# Designing a minibinder against Gam

The target is Gam from Buttiauxella.

Target sequence: MNAYRAYDREEYRREDAEALKVLDEEEEAELADQFDNELPLSKLEAMLSSALSADKKAVSQAFMNDVDFQEKAAEFLRYAAETIATNQAKINRSLQ

Starting binder: SDELFKIIAKKAIEALKDLLDFIVEFFEKTPVKYISKSKAKRIKEAIKAWIDQIAEMIPDKENAEGLRKELYKITDEAYEEMKKIVEEKEKAAQ

Co-folded model of the target and the binder:
């Protein structure tokens, strides 16, 4: 056994680690997309309509038709989905 | 990693704060006859229920509880702001 074999094994480990990192990031993105679909804006609309004692039309006009409100709600839902996905991907990796 | 979760969680907290600020602004712009402390309380409870759904989906329960507490905190702060707005408008309407 000589230094060439030790160097070769270390380089393979680095390449394998980098490839696994790329796959992990792709898994997290896919999981985030799945969870984003489970947290729809329509649920927020229903909750706000109930809280304000207003029909869905009134809530839609005040909140859901407002571009700034839509963007803020969607941004929160996306980051929430990503927090879930990050934890799930970490769990999935630990089971391998 | 836990560091990535913390970064994304901070962004989620900031995004919810922006959403809550929009709702508080709605109270600021709305005549007092269409708002109330009970409506503010129901909005708080609805947002917390939404937070609970998110937290229940996070597998690591220490991370889930940490995020839940931070999201609850800013939701409670927005609720207090909405109550103050209603109180000031009710006082002005007397």
């Amino acid at each position: 056994m000589n230094a060439y074999r030790a160097y070769d094994r270390e380089e393979y480990r680095r390449e394998d680690a980098e490839a696994l990192k790329v796959l992990d990031e792709e898994e997290e993105a896919e999981l985030a997309d799945q969870f984003d679909n489970e947290l729809p804006l329509s649920k927020l609309e229903a909750m706000l309509s109930s809280a304000l004692s207003a029909d869905k039309k009134a809530v839609s006009q005040a909140f859901m038709n407002d571009v700034d409100f839509q963007e803020k709600a969607a941004e929160f839902l996306r980051y929430a989905a990503e927090t879930i996905a990050t934890n799930q991907a970490k769990i999935n990796r630990s089971l391998q | 990693s836990d560091e990535l979760f913390k970064i994304i969680a901070k962004k989620a907290i900031e995004a919810l704060k922006d959403l809550l600020d929009f709702i508080v602004e709605f109270f600021e712009k709305t005549p007092v006859k269409y708002i109330s402390k009970s409506k503010a309380k129901r909005i708080k409870e609805a947002i917390k229920a939404w937070i609970d759904q998110i937290a229940e989906m996070i597998p690591d329960k220490e991370n889930a509880e940490g995020l839940r507490k931070e999201l609850y905190k800013i939701t409670d702060e927005a609720y207090e702001e909405m109550k103050k707005i209603v109180e000031e408008k009710e006082k002005a309407a007397q």

Every structure and effect on binding described here is a computed prediction, presumably a reasonable guess, and none has been measured.

## The middle of the binder's first two helices

Problem: Binder D18 lies against target K72, near the like-charged E75, while binder L19 contacts target F69, K72 and A73. Relative to the starting binder, our baseline, would you classify D18->E/L19->Q as affinity-enhancing, affinity-reducing or neutral?

Solution: Strongly affinity-reducing, the prediction says. No reliable bound arrangement emerges. Glutamine may be too polar for leucine's place, though the two changes cannot be separated.

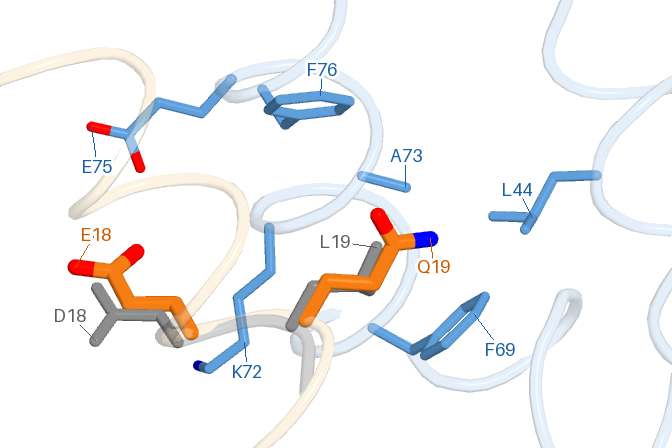
D18->E/L19->Q laid onto the baseline's pose near target F69, K72, A73 and E75, with old side chains gray, new ones orange and target residues blue. In every panel, a dashed line is a polar contact in that particular model; a bond that most other predictions lack is treated as absent in the text.

Problem: Binder W50 rests against target L44, M47, F76 and L77. Does W50->F bind more tightly than the baseline?

Solution: Yes, it is predicted to bind more tightly, and becomes the baseline. F50 gives up target F76 but adds L39 and K43, while binder I23 reaches target F63. The smaller ring probably lets the surrounding helices settle together.

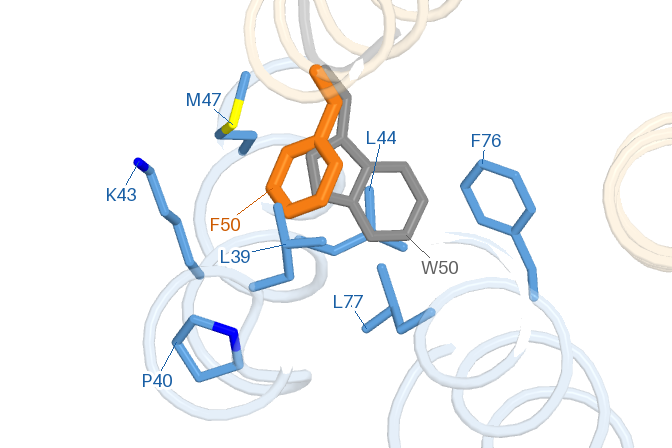
W50->F among target L39, K43, L44, M47, F76 and L77.

Problem: Binder L19 still touches target F69, K72 and A73. Does L19->R weaken or strengthen the grip?

Solution: It greatly weakens the predicted grip, leaving the binder's placement uncertain. A positive charge presumably suits neither the greasy F69 ring nor the neighboring lysine.

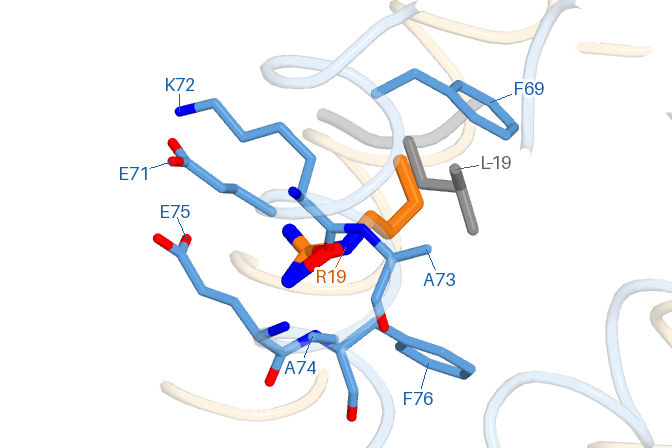
L19->R beside target F69, K72 and A73.

Problem: Binder S1 grazes target K90, and binder L16 meets target F76. Would S1->M/L16->V lose grip?

Solution: Yes, the modelled grip loosens sharply, with no dependable complex. Shorter valine may fall short of F76, although the terminal change could contribute.

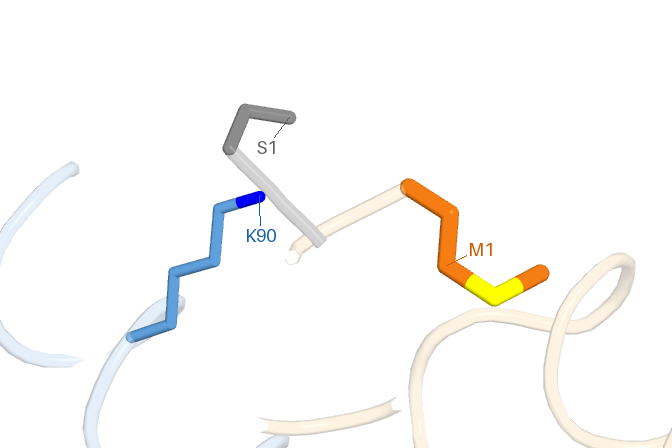
S1->M, with the variant laid onto the baseline's pose, near target K90.

## Along the helical contact face

Problem: Binder I8 contacts target E82 and T83; binder I54 contacts target L39, F76, A80 and I84. Is I8->S/I54->M affinity-enhancing, affinity-reducing or neutral?

Solution: Affinity-reducing in the prediction. S8 keeps its neighbors and hydrogen-bonds to target T83, but M54 retains only A80 and I84. Lost hydrophobic packing may outweigh the new polar bonding, though neither change is tested alone.

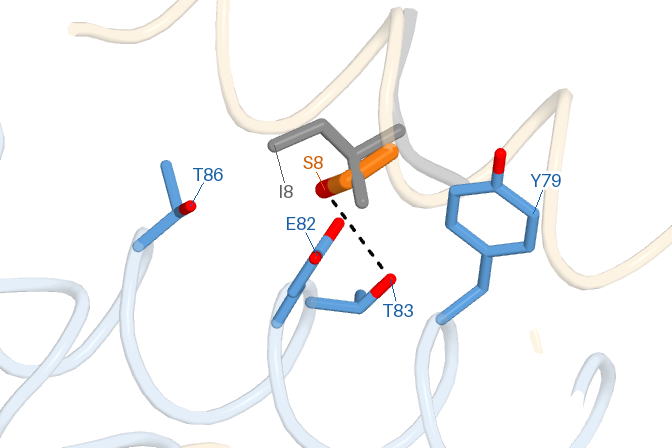
I8->S beside target Y79, E82, T83 and T86.

Problem: Binder S1 skims target K90, and binder L19 fills the space beside target F69, K72 and A73. Does S1->E/L19->G bind more tightly than the baseline?

Solution: No, far less tightly by prediction, and no trustworthy pose is found. Glycine removes the side chain and tends to destabilize helices. That fits the earlier losses at position 19, without excluding an effect of E1.

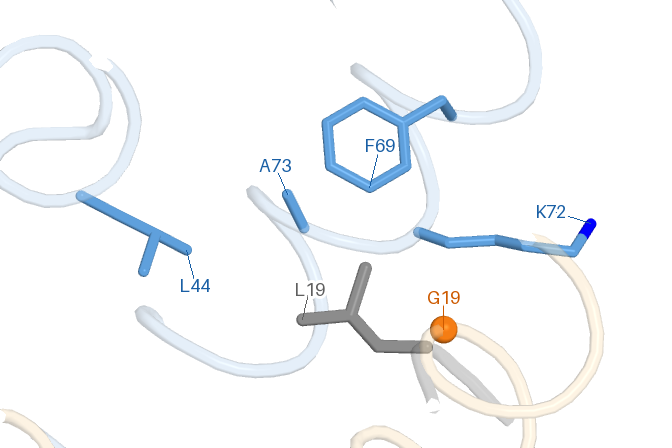
L19->G near target L44, F69, K72 and A73.

Problem: Binder A15 sits against target E75 and F76. Binder Q53 touches target L39 and hydrogen-bonds to K43 and the E38 backbone. Does A15->L/Q53->W strengthen or weaken the grip?

Solution: The computed grip is much weaker, with no convincing docked structure. Both replacements are bulkier, so either might crowd the interface.

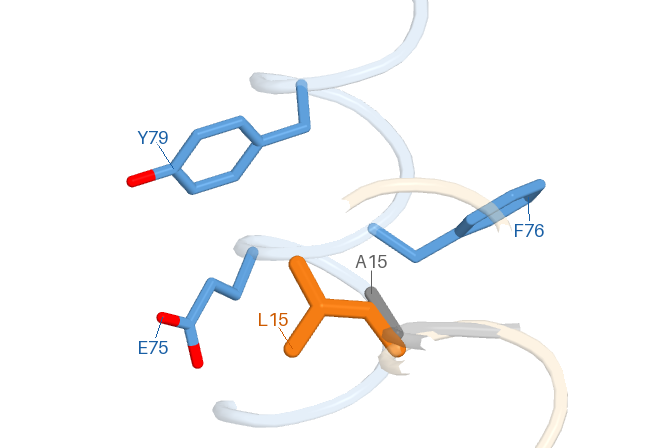
A15->L facing target E75, F76 and Y79.

## The binder's loops and nearby helix positions

Problem: Binder D2 forms a salt bridge with target K90, and binder P59 leans on target N87, Q88 and I91. Would D2->N/P59->A lose grip?

Solution: No, the expected grip stays about the same, and the baseline stands. N2 only brushes target K90, as A59 does N87 and I91, while binder M57 picks up target F35. These peripheral contacts appear dispensable.

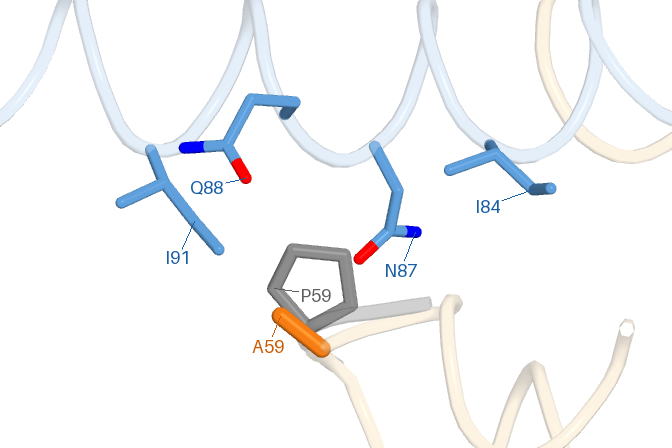
P59->A near target N87, Q88 and I91.

Problem: Binder Y34 touches target K56 and V59, while binder Q53 contacts target L39 and hydrogen-bonds to E38 and K43. How would you classify the effect of Y34->D/Q53->I on affinity?

Solution: It is predicted to be strongly affinity-enhancing, and both changes enter the baseline. D34 keeps target V59, and I53 trades its hydrogen bonds for packing against target M47. Nearby, binder K39 gains a salt bridge to target D55, and binder K33 a backbone hydrogen bond to target K57. A nonpolar partner for M47 and a reseated loop may both help; neither change can claim the credit alone.

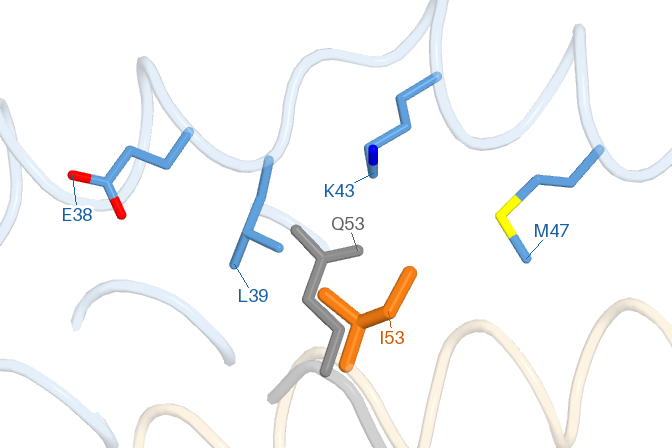
Q53->I among target E38, L39, K43 and M47.

Problem: Binder R42 lies on target A51 and A54, and binder I53 on target M47. Does R42->S/I53->L bind more tightly than the baseline?

Solution: No, it is modelled as binding less tightly. S42 keeps only target A51, while L53 touches target K43 as well as M47. Binder K33 loses its bond to target K57, and binder K39 leaves target S60. Small serine may support this region poorly, or leucine's shape may shift the helix.

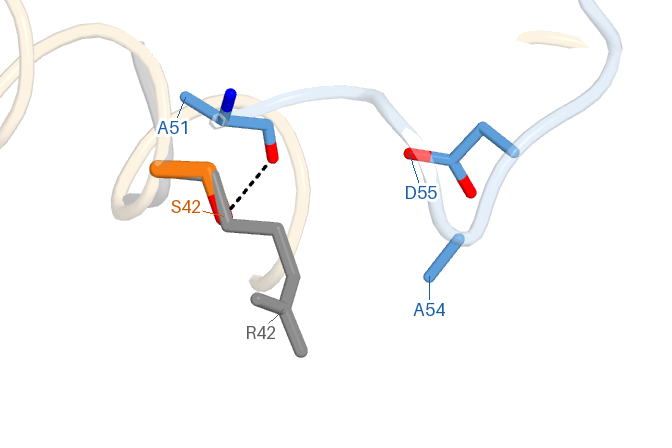
R42->S near target A51, A54 and D55.

Problem: Binder I8 sits against target E82 and T83. Does I8->K weaken or strengthen the grip?

Solution: Neither; the predicted grip is essentially unchanged, so I8 stays. K8 forms a salt bridge with target E82 and both touches and hydrogen-bonds to T83. The cost of taking water away from charged groups may cancel the benefit.

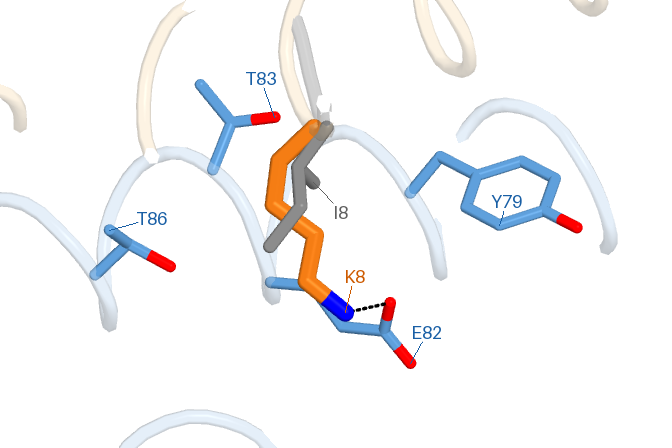
I8->K beside target E82 and T83.

## Around target T83 and N87, and across the interface

Problem: Binder L67, in the third helix, only just reaches target T83. Would L67->V lose grip?

Solution: No, the computed grip holds about level, and the baseline is kept. V67 is similarly marginal, suggesting little binding role. Binder K33's bond to target K57 disappears without evident cost.

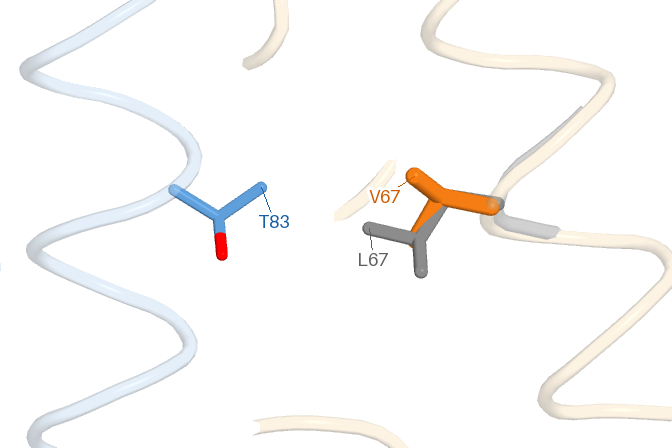
L67->V near target T83.

Problem: Binder R42 contacts target A51 and A54, and the backbone of binder D60 hydrogen-bonds to target N87. Is R42->L/D60->Q affinity-enhancing, affinity-reducing or neutral?

Solution: Neutral in the prediction, so neither change is adopted. L42 retains only target A51. Q60 keeps the backbone bond, adds side-chain bonding to target N87 and reaches I91. Arginine seems replaceable here, although a loss and a gain could be cancelling.

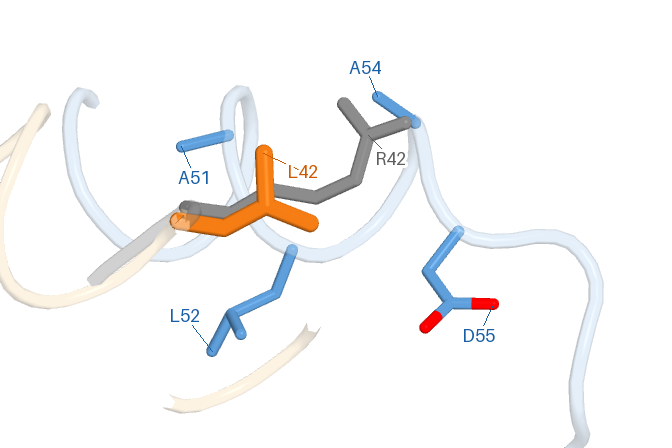
R42->L beside target A51, L52, A54 and D55.

Problem: Binder I58 nestles against target I84 and N87. Does I58->V bind more tightly than the baseline?

Solution: No, it is expected to bind about as tightly, and I58 remains. Valine reaches the same partners, so the missing carbon probably matters little.

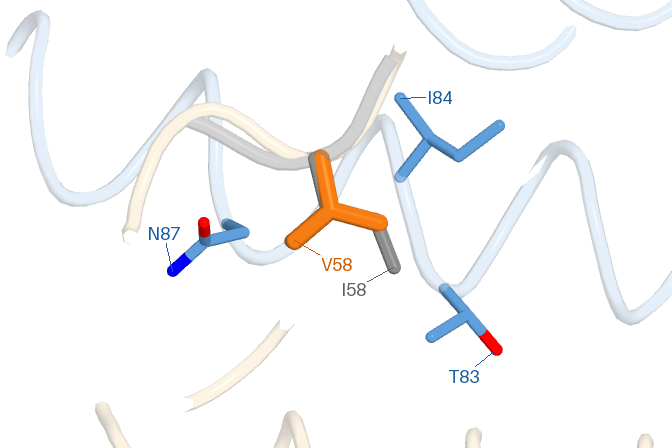
I58->V near target T83, I84 and N87.

Problem: Binder F5 covers target T83 and N87. Does F5->W strengthen or weaken the grip?

Solution: Neither, as modelled, and F5 is retained. W5 adds target T86, and binder R42 gains a salt bridge to target D55. Target N87 exchanges binder D60 for N63 as its hydrogen-bond partner. The contacts do not explain why these additions bring no gain.

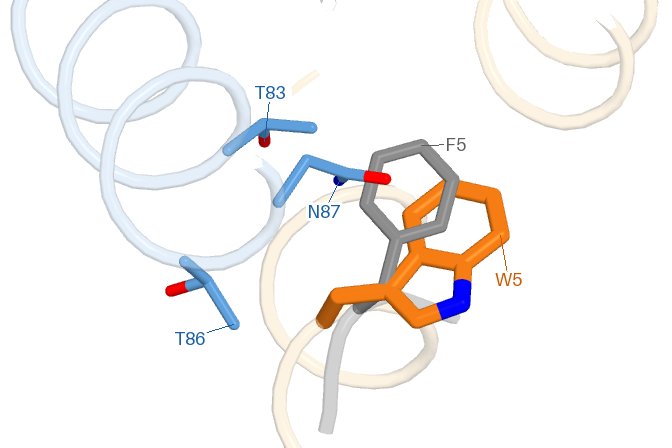
F5->W against target T83, T86 and N87.

Problem: Binder L19 contacts target F69, K72 and A73, and binder I58 contacts target I84 and N87. Would L19->M/I58->Q lose grip?

Solution: No, the predicted grip is about the same, and the baseline stays. M19 keeps leucine's partners and adds target L44. Q58 still touches target I84 and hydrogen-bonds to T83 and N87. Unlike glutamine, arginine or glycine, methionine preserves a sizeable nonpolar side chain at 19, which likely explains its tolerance.

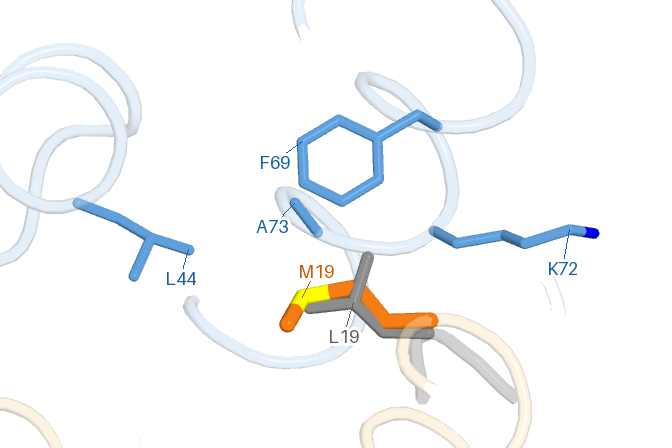
L19->M among target L44, F69, K72 and A73.

## The whole interface

The best design carries Y34->D/W50->F/Q53->I and is predicted to bind far better than the starting binder.

Final binder: SDELFKIIAKKAIEALKDLLDFIVEFFEKTPVKDISKSKAKRIKEAIKAFIDIIAEMIPDKENAEGLRKELYKITDEAYEEMKKIVEEKEKAAQ

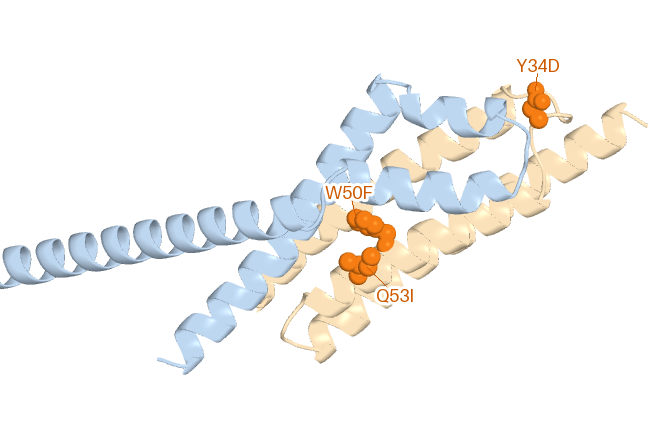
The final complex, with the target pale blue, the binder pale orange and side chains that differ from the start as orange spheres.

The predictions favor well-fitted nonpolar side chains at the center. Binder position 19 wants leucine or methionine against target F69 and A73. Position 50 prefers phenylalanine to tryptophan beside target L44, M47 and L77. Isoleucine at 53, facing target M47, is favored together with aspartate at 34. Binder L16 and I54, both touching target F76, and the small A15 are worth keeping, though the evidence comes from paired changes.

The predictions argue against charge at binder position 19 and, less directly, against glutamine or glycine there and added bulk at 15 or 53. Positions 2, 5, 8, 58, 59, 60 and 67 tolerate some substitutions, but extra hydrogen bonds or salt bridges in that region bring no predicted advantage.